The target is a HEPN domain protein from the Microgenomates group.

Target sequence: MTNTPPSKDIQIWLEKVKEDLLWADYNQKGGFWAQACFASQQAVEKMLKTYLIHKDHKLYRIYKLGLLLRQCAKHDKEFSRWKIAAETISKYYIDTRYPDFVSHNFSQKQAADALKRAKEIVAFTQSRLSTS

Starting minibinder: MSKELEKIVEEIAEKLRKVNPKLAENFKKEVRRAVKIKKGNLKEVLKAFLSVVKFFGILVKIMGKPELYEEILKEAKEFVERILKEEKK

This is the structural model for those sequences.
Amino acid sequence: MTNTPPSKDIQIWLEKVKEDLLWADYNQKGGFWAQACFASQQAVEKMLKTYLIHKDHKLYRIYKLGLLLRQCAKHDKEFSRWKIAAETISKYYIDTRYPDFVSHNFSQKQAADALKRAKEIVAFTQSRLSTS
Amino acid sequence: MSKELEKIVEEIAEKLRKVNPKLAENFKKEVRRAVKIKKGNLKEVLKAFLSVVKFFGILVKIMGKPELYEEILKEAKEFVERILKEEKK
């Protein structure tokens, strides 16, 4: 547990992560399962980028969660435990280069799992912000 | 779907159409779906409407139009705030 609060920039990013998780929860409960999956992906992406801003002082321009996770693992090998979860959630990123990218039928189970895993990765990553 | 909700939905759809006509059509489809799911609860309809606007706003932000994202989200929030005030007369 650290006695030093994160920088202002880190705190702003953490608030955005929290907002994405709340939005994901709203959508999951409301039957908007594609939106819940997407919001879960956004939360994890932001959280991993937040960690890397803290460690590398750099905003990575990567959206694939497996790649972001590998960057985190260079600082803390325990990030590797999330490889499969991150790759699964990464598929919920919407690639706007393809014209028919909108409207996949996602299941309630996919949305619930995505949110559960997103919360776990976020909590894990927050716990690592206090370590070197 | 109320006349006022249909009006704001069409206004936002027209802005999305300038980016990609499929975004506009999918936006309207998702709003109709949300209204159908939350039928009979105005606050839940308005919450679902905002969530759909946020979803499509993030898509246009990813497509390089962050100003459009901010614009449509602001318009939707102002609409919702106005409707909820009128309900509390």

All structures and outcomes below were computed from models of the binding interface, and none was measured.

## Round 1: Ile37Lys

With Ile37Lys in place, the binder was predicted to bind far worse than the starting design. Ile37, on the binder's helix 2, had rested against target Phe32. The variant could not be placed reliably on the target, so the loss of a hydrophobic partner for that ring was only a possible explanation.

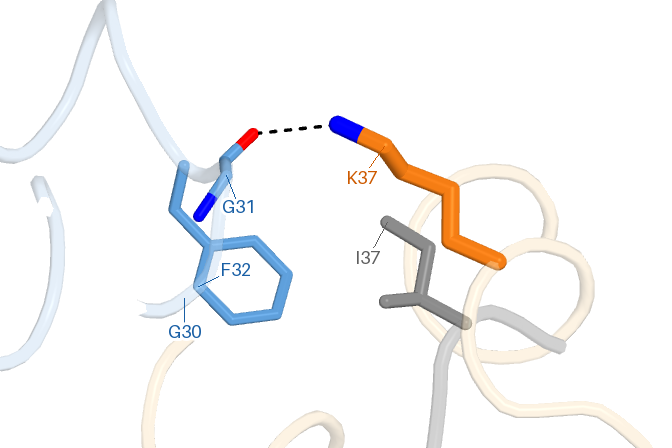
Ile37Lys near target Gly30, Gly31 and Phe32, with the old side chain gray, the new one orange and target residues blue. Only one of the repeated predictions is pictured each time, with dashes for its possible hydrogen bonds; the text goes by what most predictions agree on, which may be fewer bonds.

## Round 2: Phe55Met

Phe55Met was predicted to reduce affinity. Phe55, on helix 3, had nestled among target Trp23, Gln35, Phe38 and Ile94. The methionine model was too uncertain to read, but a flexible chain probably replaced a flat ring poorly in such aromatic surroundings.

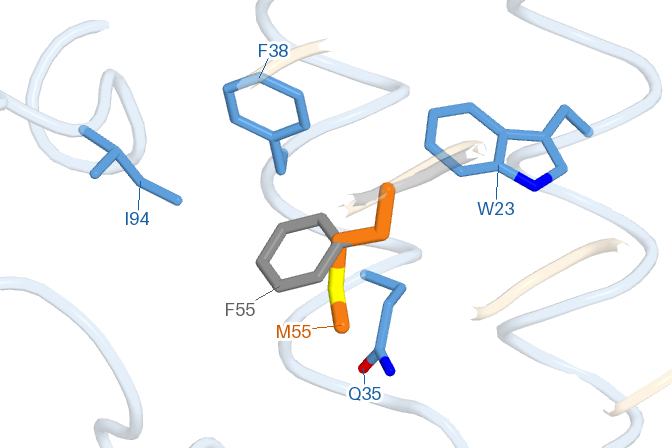
Phe55Met laid onto the earlier pose, with target Trp23, Gln35, Phe38 and Ile94.

## Round 3: Lys54Val

Lys54Val made the modelled complex much weaker. Lys54, on helix 3, had lain against target Trp23, and the variant had no dependable binding geometry. Lysine can stretch its long carbon chain across an indole ring, which short, branched valine may have been unable to do.

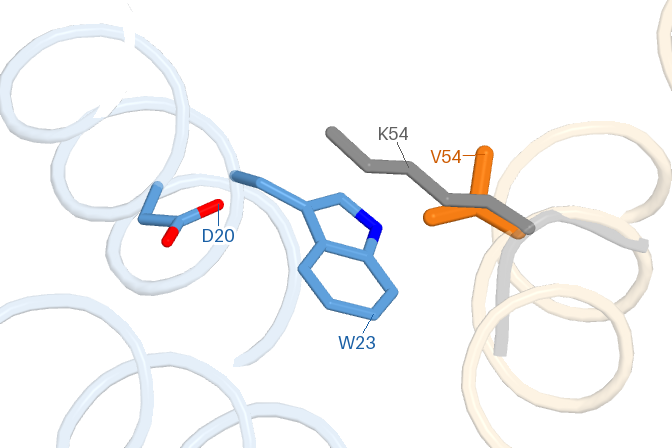
Lys54Val laid onto the earlier pose, with target Asp20 and Trp23.

## Round 4: Val52Gln

The expected consequence of Val52Gln was stronger binding. Val52, on helix 3, had only grazed target Gln35. Glutamine hydrogen-bonded to it and also leaned on target Phe32, while binder Leu59 picked up a contact with target Thr96. Extra reach and an amide tip seemed to suit this partly polar spot, and the variant became the working design.

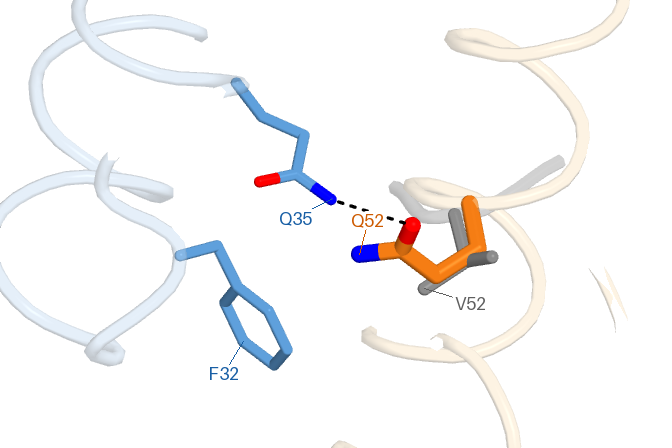
Val52Gln with target Phe32 and Gln35.

## Round 5: Phe55Val

Carrying Phe55Val, the binder was expected to bind far worse than the working design. No trustworthy arrangement emerged to show what became of the contacts with target Trp23, Gln35, Phe38 and Ile94. Valine was presumably too small to span them, so hydrophobicity alone was not enough.

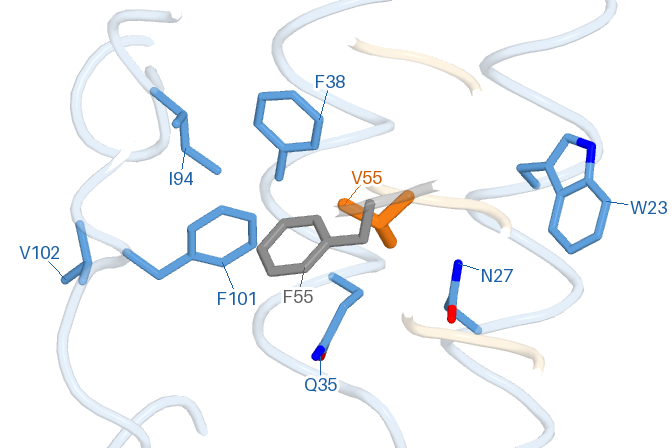
Phe55Val with surrounding target residues, including Trp23, Gln35, Phe38 and Ile94.

## Round 6: Leu59Phe

Relative to the working design, Leu59Phe lowered predicted affinity. Leu59, on helix 3, had touched target Ile94, Thr96 and Phe101. Phenylalanine kept Ile94 and Phe101 but lost Thr96, and binder Ile62 came away from target Phe38. The rigid ring may have been too bulky, nudging this end of the helix out of position.

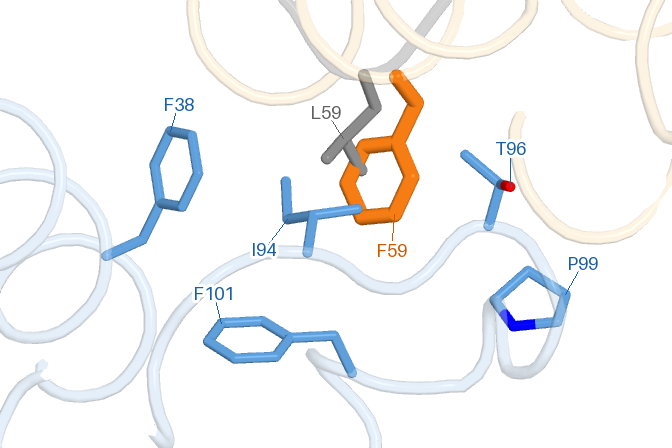
Leu59Phe with target Phe38, Ile94, Thr96, Pro99 and Phe101.

## Round 7: Ala48Met

Owing to Ala48Met, the modelled complex strengthened. Ala48, on helix 3, had held target Tyr26 through a backbone hydrogen bond, whereas methionine laid its side chain against target Tyr26 and Phe32. Covering those rings apparently outweighed the loss of contacts between binder Leu23 and target Phe101, and between binder Leu59 and target Thr96. Met48 joined Gln52 in the working design.

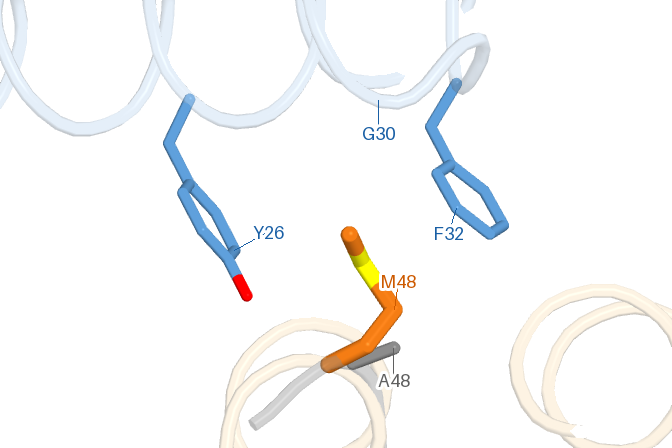
Ala48Met with target Tyr26, Gly30 and Phe32.

## Round 8: Arg33Phe/Phe55Trp/Leu59Ile

The predicted result of Arg33Phe/Phe55Trp/Leu59Ile was much weaker binding. Arg33, on helix 2, had hydrogen-bonded to the backbone of target Gly31 and rested on Phe32. Binder Phe55 by now also reached target Phe101 and Val102, and Leu59 sat against target Ile94. Phenylalanine could not supply arginine's hydrogen bond, but with an unreliable model and simultaneous mutations, no single one could be blamed.

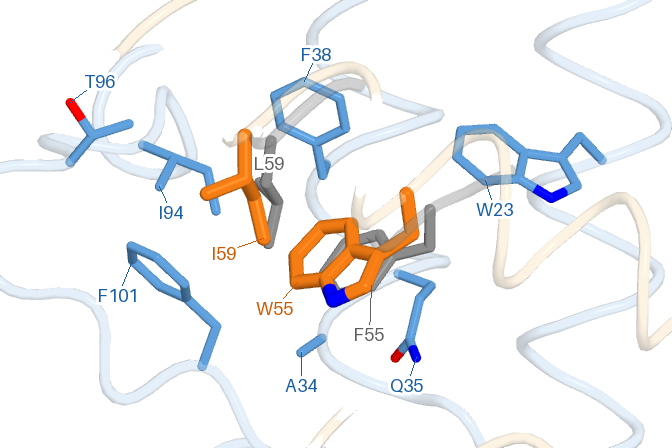
Phe55Trp and Leu59Ile with nearby target residues, including Trp23, Phe38, Ile94 and Phe101.

## Round 9: Ile62Gln

With Ile62Gln, the binder was predicted to bind about as well as before. Ile62, on helix 3, had packed against target Phe38, while glutamine merely brushed Phe38, Gln42, Tyr93, Ile94 and Thr96. The isoleucine contact probably contributed little, and the working design stayed unchanged.

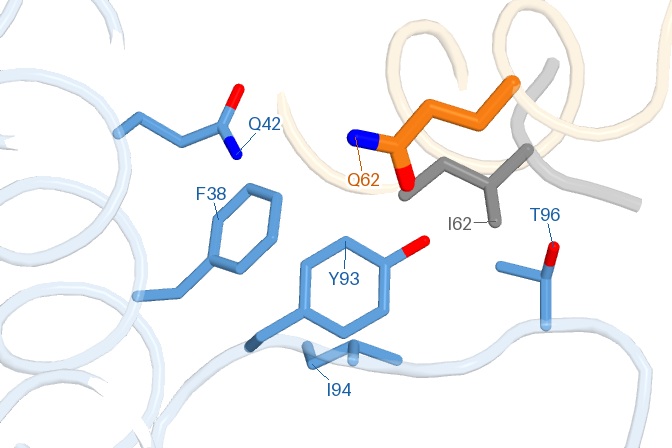
Ile62Gln with target Phe38, Gln42, Tyr93, Ile94 and Thr96.

## Round 10: Ala34Gly/Ile37Lys/Leu59Met

Ala34Gly/Ile37Lys/Leu59Met was predicted to enhance affinity. On helix 2, Ala34 and Ile37 had both pressed against target Phe32. Gly34 now hardly reached it, and Lys37 instead hydrogen-bonded to the backbone of target Gly30. Met59 kept leucine's contact with target Ile94 and added Pro99, while binder Met48 stopped packing against target Tyr26.

All three mutations entered the working design, though none could be credited individually. Ile37Lys had fared very badly alone in round 1, so its effect seemed to depend on context, which now included Gly34, Met48, Gln52 and Met59.

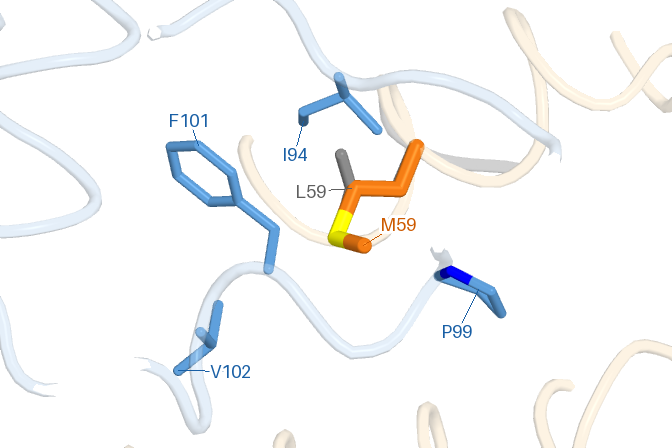
Leu59Met with target Ile94, Pro99, Phe101 and Val102.

## Round 11: Ile62Gln

With Ile62Gln in this new background, the modelled complex held about as well as before. Ile62 had been contacting target Tyr93 as well as Phe38, and glutamine traded those for faint contacts with Phe38, Gln42, Ile94 and Thr96. The position again looked tolerant, and isoleucine stayed.

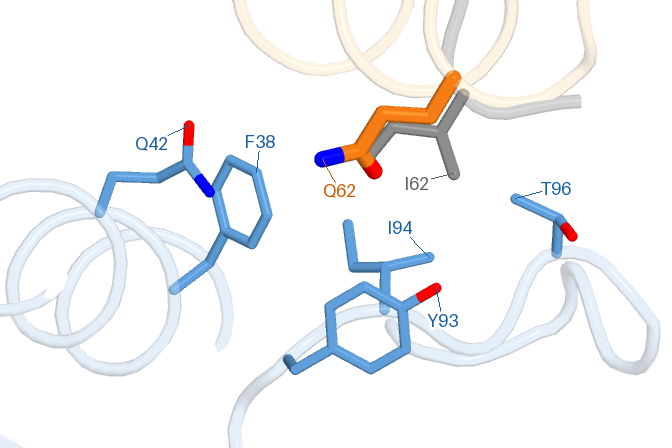
Ile62Gln with target Phe38, Gln42, Ile94, Thr96 and Tyr93.

## Round 12: Phe55Gly/Ile58Val/Met63Ile

Phe55Gly/Ile58Val/Met63Ile led to sharply weakened binding in the prediction. Along helix 3, Phe55 had filled the central site, Ile58 had met target Trp23 and Phe38, and Met63 had met target Thr96 and Pro99. The variant found no convincing placement. Removing the Phe55 ring was the likeliest cause given earlier rounds, although shortening the other side chains may have contributed.

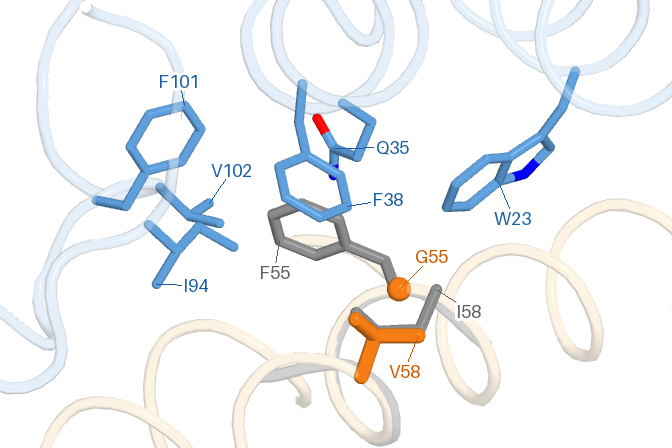
Phe55Gly and Ile58Val laid onto the earlier pose, with target residues including Trp23, Phe38 and Ile94.

## Round 13: Asn20Ile/Gly34Glu/Met59Asn

With Asn20Ile/Gly34Glu/Met59Asn, the binder was expected to bind far worse. Asn20, in a binder loop, had touched target Pro99, Gly34 had skimmed target Phe32, and Met59 had covered target Ile94 and Pro99. A charge beside Phe32 or a short polar group on the Ile94 patch could each have been costly, but the model was too doubtful to tell.

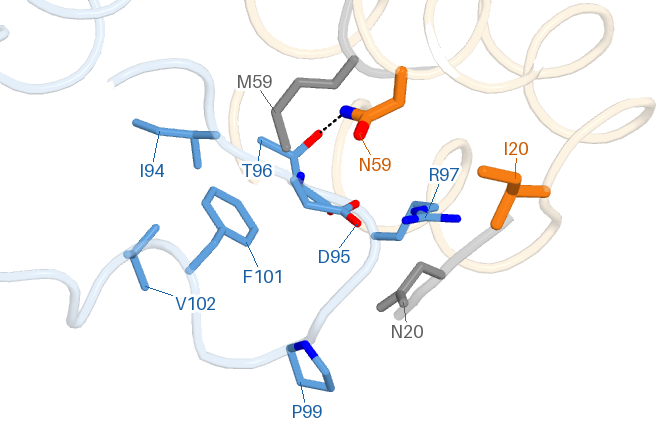
Met59Asn and Asn20Ile with nearby target residues, including Ile94, Pro99 and Phe101.

## Round 14: Asn20Gly/Glu30Asp/Glu44Asp

Asn20Gly/Glu30Asp/Glu44Asp was predicted to roughly preserve affinity. Gly20 gave up the contact with target Pro99. On helix 2, Asp30 kept glutamate's hydrogen bond to target Gln35 but touched target Phe32 instead of Val102, and binder Arg33 slipped off Phe32. On helix 3, Asp44 only grazed target Tyr26, as Glu44 had. Keeping the hydrogen bond may have cushioned the changes, which were not carried forward.

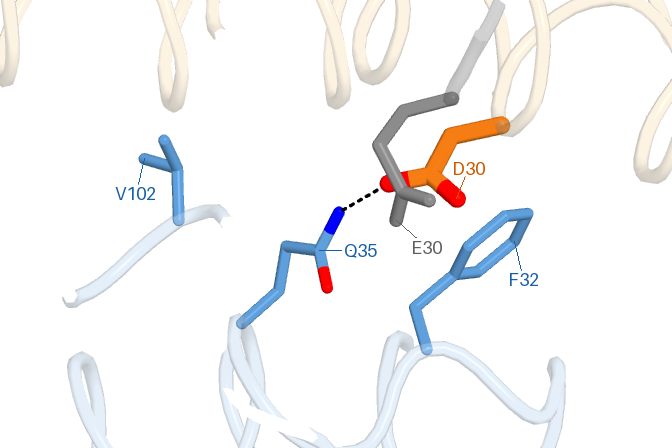
Glu30Asp with target Phe32, Gln35 and Val102.

## Round 15: Ser51Thr

Because of Ser51Thr, the computed complex weakened greatly. Ser51, on helix 3, had hydrogen-bonded to target Trp23 while sitting against Tyr26. Threonine touched both rings but lost that bond, and the backbone hydrogen bond from binder Met48 to target Tyr26 disappeared too. The added methyl group probably crowded a tight spot and spoiled the geometry of both bonds.

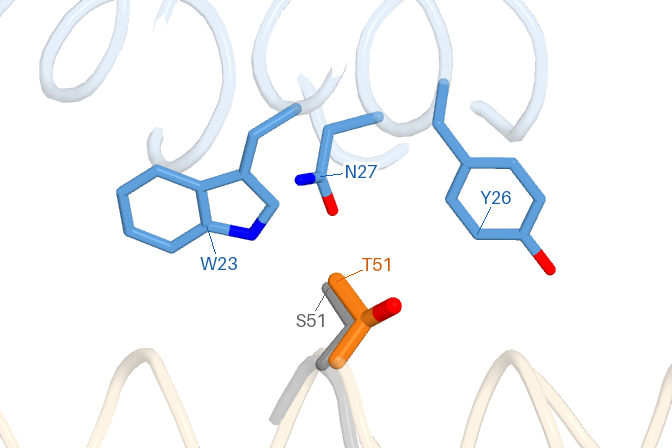
Ser51Thr with target Trp23, Tyr26 and Asn27.

## Round 16: Phe55Trp

The modelled consequence of Phe55Trp was far weaker binding. Tryptophan retained phenylalanine's contacts with target Trp23, Gln35, Phe38 and Ile94 but lost Phe101 and Val102. Binder Asn26 and Phe56 also left target Val102, and binder Glu30 lost its hydrogen bond to target Gln35. The larger ring seemed to prise that side of the interface open, so the site apparently demanded the right size as well as an aromatic ring.

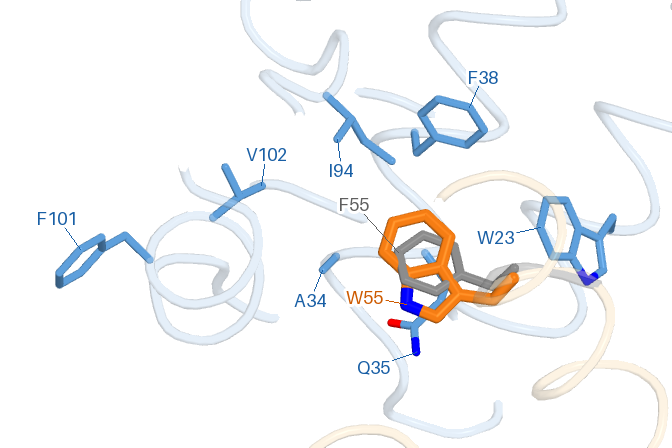
Phe55Trp with target residues including Trp23, Gln35, Phe38, Ile94, Phe101 and Val102.

## What the predictions favored

The best design came from round 10 and carried Ala34Gly/Ile37Lys/Ala48Met/Val52Gln/Leu59Met. It had a confidently modelled interface and was predicted to bind far better than the starting design.

Final minibinder: MSKELEKIVEEIAEKLRKVNPKLAENFKKEVRRGVKKKKGNLKEVLKMFLSQVKFFGIMVKIMGKPELYEEILKEAKEFVERILKEEKK

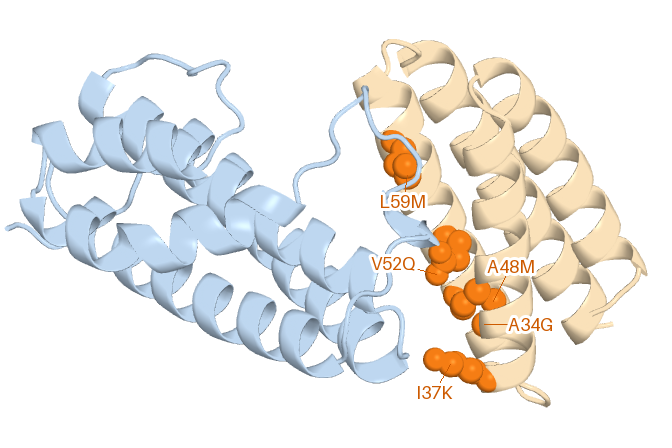
The final complex, with the target pale blue, the binder pale orange and side chains that differ from the start as orange spheres.

The predictions favored a binder whose helix 3 held phenylalanine at position 55, among target Trp23, Gln35, Phe38, Ile94, Phe101 and Val102. Around it, they favored a small serine at 51 bonding to target Trp23, a long lysine at 54 lying on that same residue, methionine at 48 covering target Phe32, and glutamine at 52 bonding to target Gln35.

The best model also had flexible Met59 on target Ile94 and Pro99, and hydrogen bonds from binder Glu30, Arg33 and Lys37 to target Gln35 and the backbone of Gly31 and Gly30, respectively, though their individual benefits were not isolated. Binder position 62 accepted isoleucine or glutamine, and positions 20, 30 and 44 tolerated shorter residues together.

The predictions argued against smaller, floppier or larger replacements for Phe55, threonine at 51, valine at 54, phenylalanine at 59, and lysine at 37 as a lone change to the starting design.